# Designing a minibinder for an acyl carrier protein

The target is an acyl carrier protein from Streptomycetaceae.

Target sequence: MSQQTDLQSASLQESAVLVEVRAQTAKELGIDLDGVADDSVFKQLPGADSVRLLRIVAQIERVYEVEFEDEDIFDIQTPRQLAGLVLAQAGAEG

Starting binder sequence: VAAQRPKRRHEHPPSEEEIAKIILFFLIILLEFIRRFREEPGPPPDDEDDEYLIEYLARRAARMLAKFAEVMRRRRRQ

Predicted starting complex, target first:
Amino acid sequence: MSQQTDLQSASLQESAVLVEVRAQTAKELGIDLDGVADDSVFKQLPGADSVRLLRIVAQIERVYEVEFEDEDIFDIQTPRQLAGLVLAQAGAEG
Amino acid sequence: VAAQRPKRRHEHPPSEEEIAKIILFFLIILLEFIRRFREEPGPPPDDEDDEYLIEYLARRAARMLAKFAEVMRRRRRQ
Repeated sequence: MSQQTDLQSASLQESAVLVEVRAQTAKELGIDLDGVADDSVFKQLPGADSVRLLRIVAQIERVYEVEFEDEDIFDIQTPRQLAGLVLAQAGAEG
Repeated sequence: VAAQRPKRRHEHPPSEEEIAKIILFFLIILLEFIRRFREEPGPPPDDEDDEYLIEYLARRAARMLAKFAEVMRRRRRQ
């Protein structure tokens, strides 16, 4: 029922979360930020592997103080998907 | 008996095969982490990040095993 804050947070935070996710990805992989699009497939990016992807996810959890479900981590493929998880968890936390 | 159906597609219990895939996923990551550790003979510049990742993996693995055990217990009892 308290979705008023969630809608406001989603519209304002989504672009910021996407930038943060792309920045963490570029930093971890040692590539340019422009090389990480919102819909890039993480595992297809240069230098990507499962350990580095999980480190990116863990760092995002630390930044936003959220904890994703294991099933959701397994299914992440793109920065947009990871940003969506942040927004969903941040809304639930309130 | 059927009342134990989870609500949404993110639930663990509907597919033992899916649970196994997620466990294997984390196991492969752990093995890759161990491989990286052995490839680099010296410690990284800041092993606090490595310690955090090990703790993170251990927490995830323990929780996954607990979820799996809980599902199996419920199915056996039901």

All structures and binding effects here are computed, not measured.

## Round 1

Assume we swap the binder's arginine 36 to tryptophan, arginine 60 to proline and methionine 64 to alanine. Is binding predicted to drop?

Prediction: Yes, it drops, and no reliable pose emerges. In the starting design, Arg60 forms salt bridges with target Glu61 and Asp70 and hydrogen-bonds to the backbone of Phe68. Proline can do neither and may kink the second helix. Arg36 and Met64 also had contacts at stake, with target Val51 and Asp70 respectively.

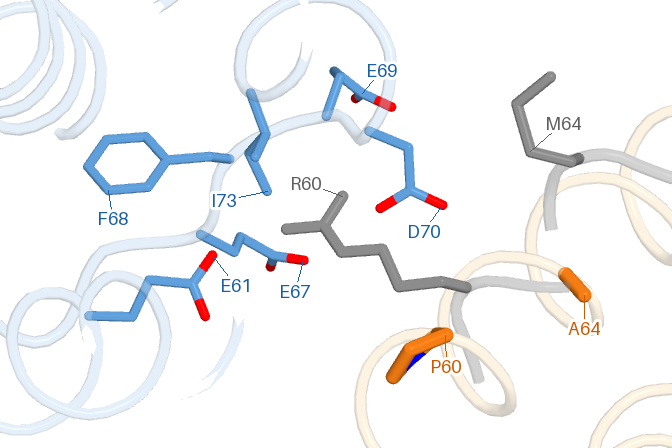
Arginine 60 to proline and methionine 64 to alanine near target Glu61 and Asp70, with old side chains gray, new ones orange and target residues blue. Dashes in these pictures mark polar contacts in a single prediction; the description keeps to bonds found in a majority of the models.

## Round 2

What do histidine 12 to tyrosine, phenylalanine 26 to tyrosine and tyrosine 56 to glutamine do to the interaction?

Prediction: Nothing notable, so the starting design remains the current lead. Tyr26 adds a hydrogen bond to target Asp70, while Gln56 gives up tyrosine's packing on Leu54 and Ala58 and only grazes Glu61. Gain and loss may cancel. Position 12 makes no lasting contact either way.

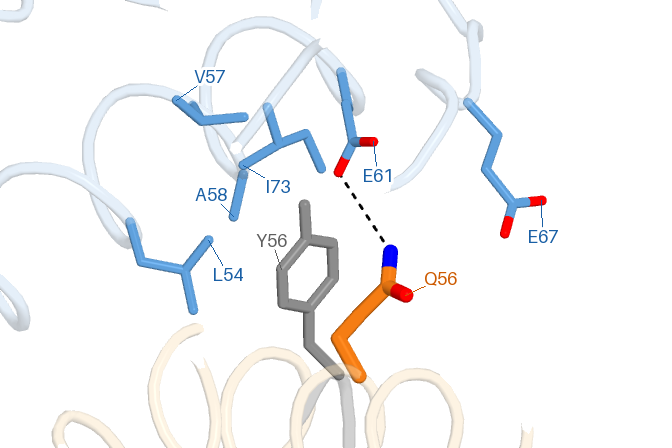
Tyrosine 56 to glutamine beside target Leu54, Ala58 and Glu61.

## Round 3

Do aspartate 50 to leucine, tyrosine 52 to glutamate and arginine 60 to tyrosine make the binder less effective?

Prediction: Yes, less effective, with no dependable placement. The swaps remove Asp50's charge pairing with target Arg55, the ring resting on target Arg62 and Arg60's positive charge. Any of these could matter.

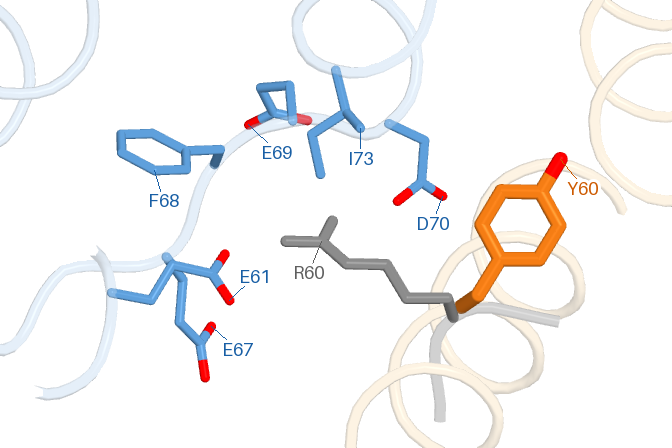
Arginine 60 to tyrosine near target Glu61, Phe68 and Asp70.

## Round 4

Are isoleucine 22 to histidine, phenylalanine 26 to asparagine and arginine 60 to histidine likely to harm binding?

Prediction: Yes, likely harmful, and the pose is uncertain. Ile22 rested against target Phe74 and Phe26 against Leu54, greasy surfaces that polar replacements probably suit less well. Histidine also lacks arginine's reach and steady charge.

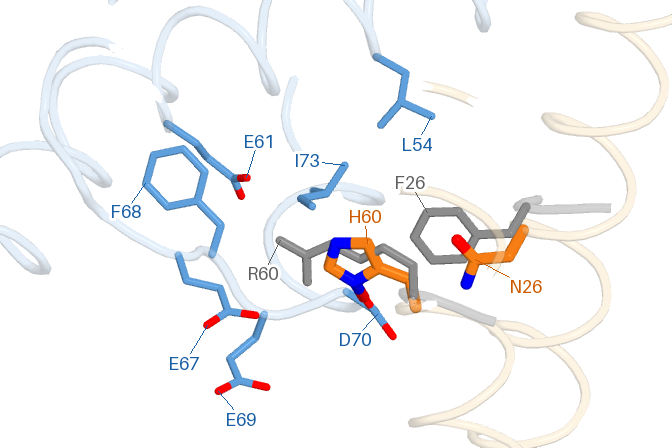
Arginine 60 to histidine and phenylalanine 26 to asparagine near target Leu54, Glu61 and Asp70.

## Round 5

What would you expect phenylalanine 25 to valine and glutamate 32 to histidine to do to binding strength?

Prediction: Probably weaken it. Phe25 lay against target Ile73 and Phe74, and Glu32 against Val51. Without a trustworthy model of the new complex, we cannot say which swap is responsible.

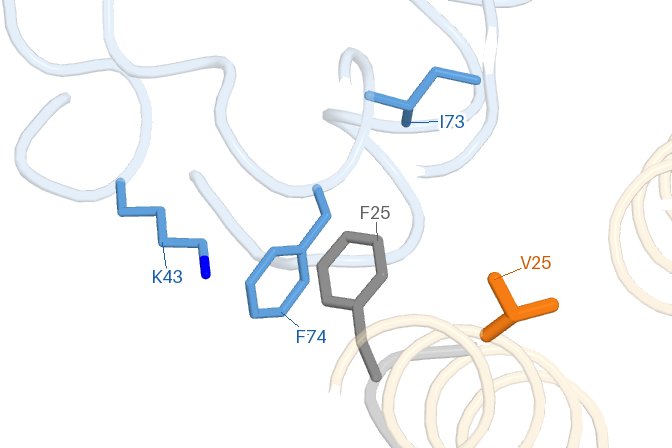
Phenylalanine 25 to valine near target Ile73 and Phe74, with the variant laid onto the earlier pose.

## Round 6

Suppose we swap phenylalanine 25 to tyrosine and tyrosine 52 to phenylalanine. Is binding predicted to drop?

Prediction: No, it stays level, and we keep the current lead. Tyr25 retains target Phe74 but loses Ile73, while Phe52 retains Arg62 and adds Ala58. Both positions stay aromatic, which may explain the tolerance.

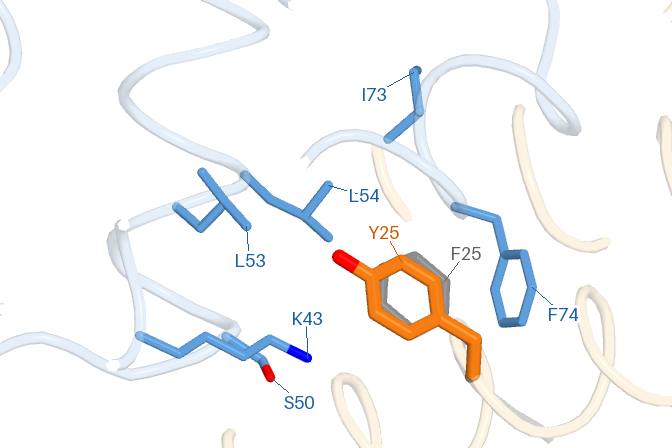
Phenylalanine 25 to tyrosine beside target Ile73 and Phe74.

## Round 7

What do histidine 10 to tyrosine, phenylalanine 33 to alanine and arginine 60 to phenylalanine do to the interaction?

Prediction: They loosen it, leaving no convincing pose. His10 hydrogen-bonded to target Asp72, and Phe33 covered Val51 with bulk that alanine lacks. Phenylalanine could perhaps inherit Arg60's packing on target Ile73, but not its salt bridges.

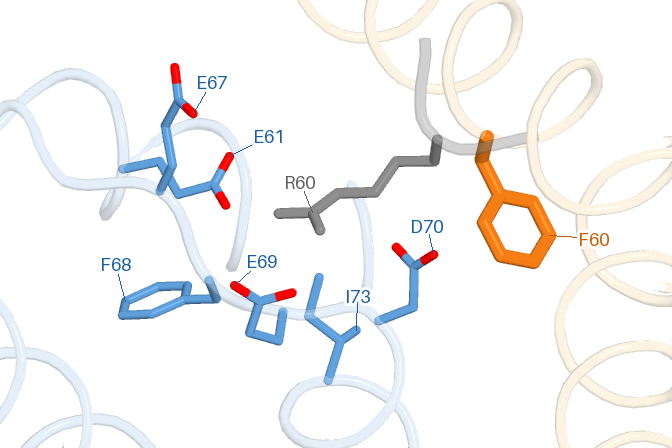
Arginine 60 to phenylalanine near target Glu61, Asp70 and Ile73.

## Round 8

Do phenylalanine 25 to asparagine, phenylalanine 26 to tyrosine and lysine 67 to arginine make the binder less effective?

Prediction: No, far more effective, and this becomes the current lead. Tyr26 hydrogen-bonds to target Asp70 and packs against Phe74. Asn25 still touches Phe74, binder Ile29 now reaches it too, and Arg67 preserves the salt bridge with target Glu71. A smaller residue at 25 may let its neighbours settle around Phe74. Tyr26 also appeared in the level result of round 2, so we cannot credit it alone.

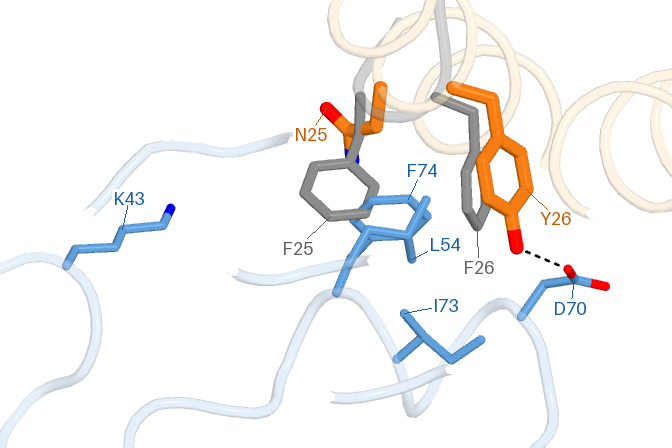
Phenylalanine 26 to tyrosine and phenylalanine 25 to asparagine beside target Asp70 and Phe74.

## Round 9

Are leucine 57 to asparagine and arginine 63 to proline likely to harm binding?

Prediction: Yes, likely very harmful. Asn57 only brushes target Leu54, where leucine packed, and Pro63 forfeits salt bridges with Glu67 and Asp70. Binder Met64 also leaves Asp70, perhaps because proline distorts the helix.

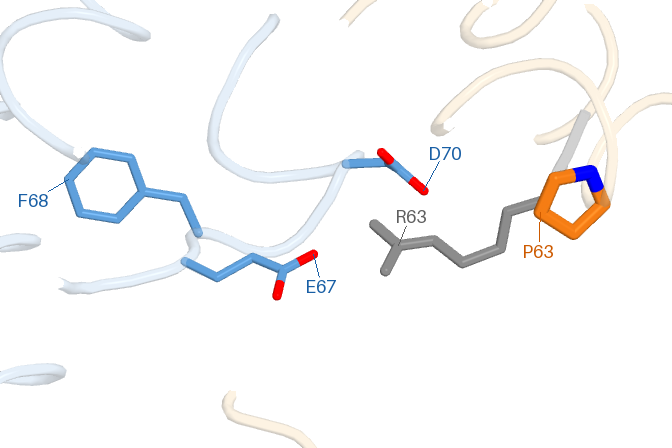
Arginine 63 to proline near target Glu67 and Asp70.

## Round 10

What would you expect from tyrosine 26 to histidine and leucine 53 to methionine?

Prediction: Probably much weaker binding, with no credible pose. Histidine may be too short to span target Asp70 and Phe74 as tyrosine did. Flexible methionine may sit less firmly than leucine on target Leu54 and Arg55.

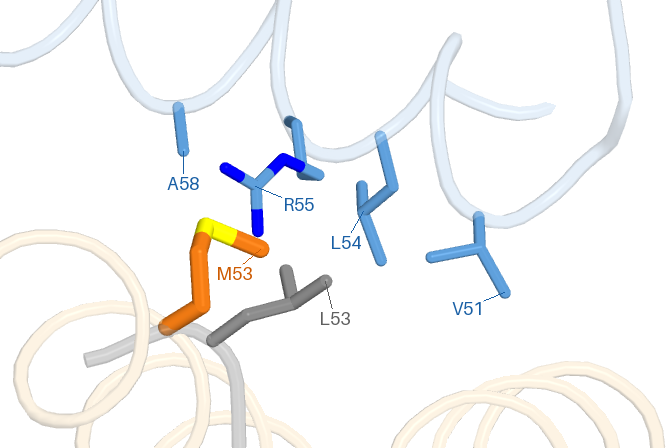
Leucine 53 to methionine near target Leu54 and Arg55.

## Round 11

Assume we swap arginine 9 to lysine, leucine 57 to phenylalanine and arginine 60 to aspartate. Is binding predicted to drop?

Prediction: Yes, sharply, and the binder cannot be placed reliably. Asp60 puts a negative charge where arginine paired with target Glu61, Glu67 and Asp70, so repulsion is plausible. Phe57 might also crowd target Leu54, whereas Arg9 had only a glancing contact to lose.

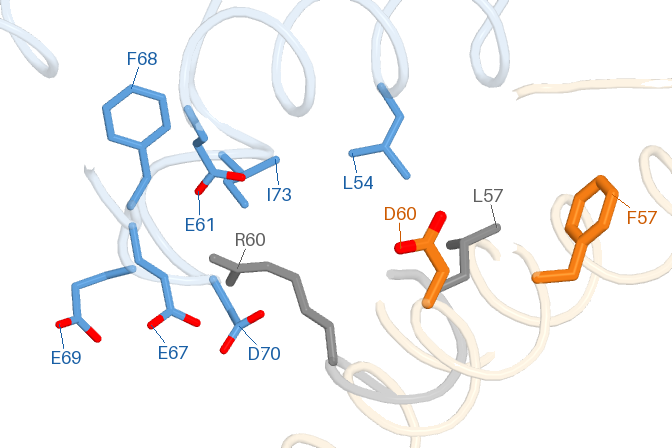
Arginine 60 to aspartate and leucine 57 to phenylalanine near target Leu54, Glu61 and Asp70, with the variant laid onto the earlier pose.

## Round 12

What do asparagine 25 to glutamine, aspartate 50 to glutamate and leucine 57 to histidine do to the interaction?

Prediction: They loosen it. Locally things look promising: Gln25 adds target Leu54, His57 hydrogen-bonds to that residue's backbone, and Glu50 still pairs with Arg55. Yet binder Ile22, Ile29 and Phe33 lose target Glu71, Phe74 and Val51 respectively, suggesting that the first helix fits less well.

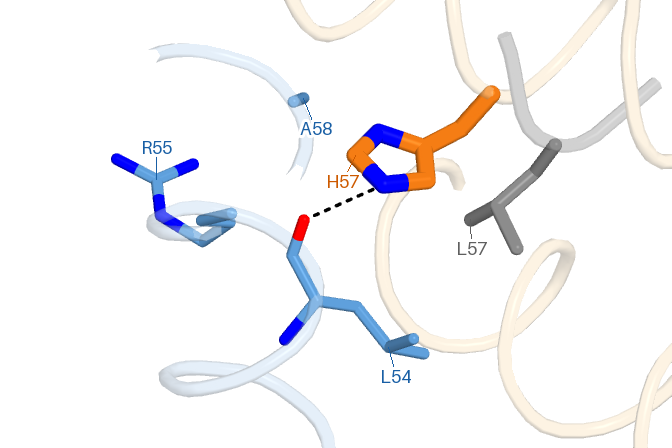
Leucine 57 to histidine beside target Leu54 and Arg55.

## Round 13

Do proline 44 to glutamate and leucine 53 to phenylalanine make the binder less effective?

Prediction: No, more effective, giving a new current lead. Phe53 keeps target Leu54 and Arg55 and extends to Ala58, so the broader ring plausibly covers this helix better. Binder Tyr26 takes up contact with Leu54 as Leu57 loses it, and binder Asp49 pairs with target Arg62. Position 44 stays clear of the target, though it could act indirectly.

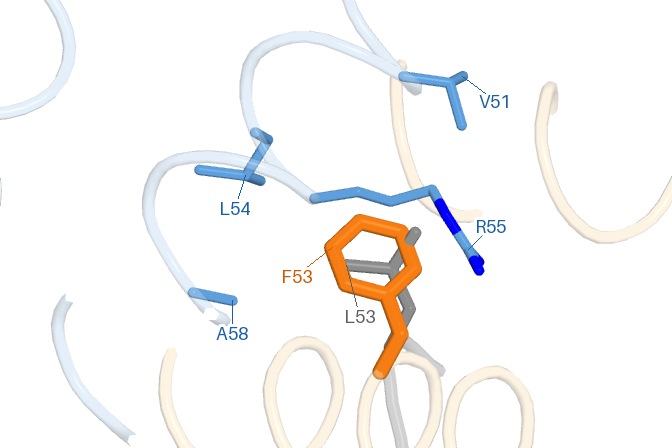
Leucine 53 to phenylalanine beside target Leu54, Arg55 and Ala58.

## Round 14

Are glutamate 11 to alanine, isoleucine 19 to alanine and asparagine 25 to aspartate likely to harm binding?

Prediction: Yes, likely harmful, though the contacts hardly show why. Positions 11 and 19 have no steady partner, and Asp25 touches target Phe74 as asparagine did. A charge beside that ring may be unwelcome, or Ile19 may support the binder's fold.

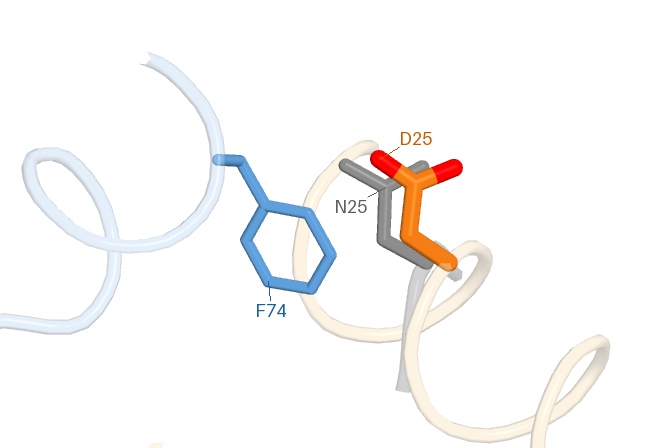
Asparagine 25 to aspartate beside target Phe74.

## Round 15

How would you expect isoleucine 19 to alanine and arginine 59 to tyrosine to affect binding strength?

Prediction: Probably weaken it greatly. Tyr59 packs against and hydrogen-bonds to target Glu67, where arginine had no lasting contact, so the contacts leave the drop unexplained. Ala19 is shared with round 14, which makes it a suspect without isolating it.

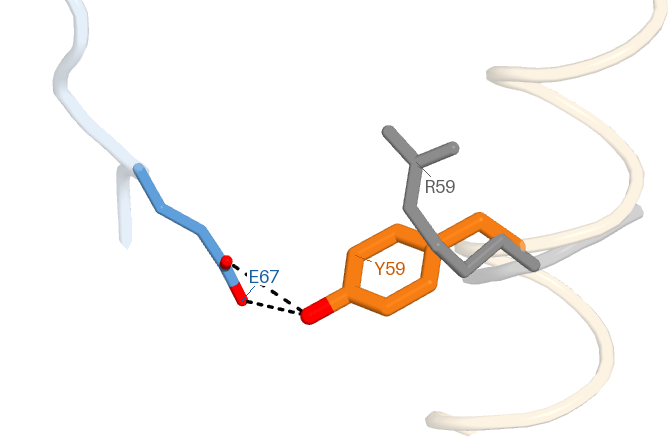
Arginine 59 to tyrosine beside target Glu67.

## Round 16

Suppose we swap proline 45 to leucine, aspartate 50 to proline and arginine 63 to tyrosine. Is binding predicted to drop?

Prediction: No, it rises, and this becomes the current lead. Pro50 surrenders the salt bridge with target Arg55, but binder Asp47 takes it over. Tyr63 loses the pairing with target Glu67 and just skims Asp70, while position 45 stays out of contact. The contacts do not account for the gain, though proline, often comfortable at a helix's start, may help organize the adjoining loop.

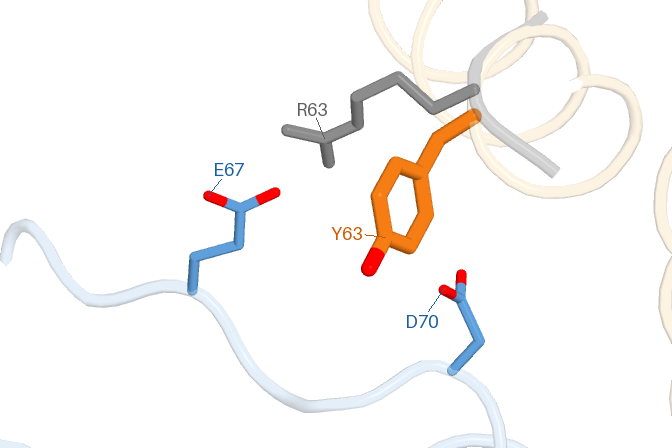
Arginine 63 to tyrosine near target Glu67 and Asp70.

## Round 17

What do glutamate 11 to tryptophan, alanine 20 to glutamate and glutamate 70 to leucine do to the interaction?

Prediction: They loosen it greatly. Trp11 gains packing and a hydrogen bond with target Glu69, while binder positions 20 and 70 make no steady contact before or after. The cause is not evident at the interface.

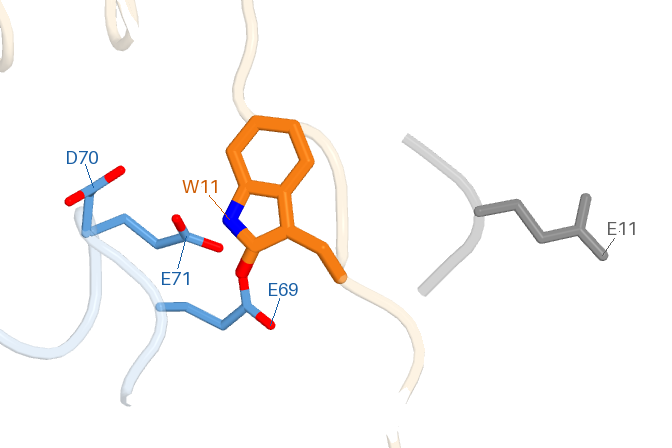
Glutamate 11 to tryptophan near target Glu69, with the old binder laid onto the new pose.

## What this target wants

The best design comes from round 16 and also carries the swaps of rounds 8 and 13. It is predicted to bind far better than the start, with a confidently modelled interface.

Final binder sequence: VAAQRPKRRHEHPPSEEEIAKIILNYLIILLEFIRRFREEPGPELDDEDPEYFIEYLARRAAYMLARFAEVMRRRRRQ

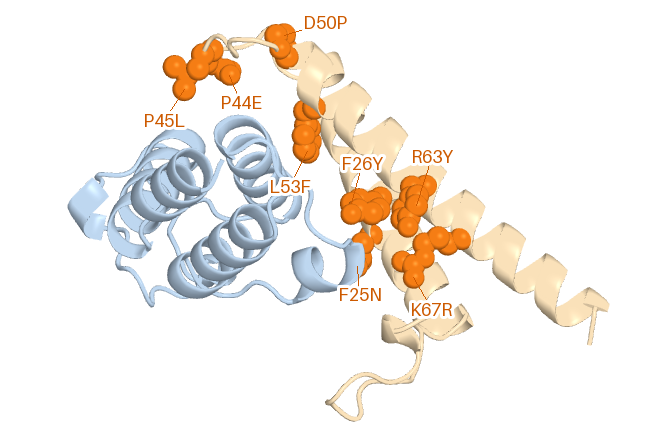
The final complex, with the target pale blue, the binder pale orange and side chains that differ from the start as orange spheres.

The predictions favor a largely hydrophobic face on the binder's first helix, with Ile22, Ile29 and Phe33 covering target Phe74, Leu54 and Val51. They favor small, neutral asparagine at 25 alongside tyrosine at 26, which both packs and hydrogen-bonds to target Asp70. On the second helix, aromatic Phe53 and Tyr56 cover target Leu54 and Ala58.

Around this core they favor complementary charges: binder Arg60 with target Glu61 and Asp70, Arg67 with Glu71, and Arg36 with Asp49. The binder's loop supplies Asp47 and Asp49 for target Arg55 and Arg62.

The predictions argue against replacing Arg60, Leu57 or Ile19, shortening the aromatic side chain at 26, or placing proline mid-helix, although each was tried only alongside other swaps. They also warn against chasing extra contacts, since several variants gained a hydrogen bond and were still predicted to bind worse.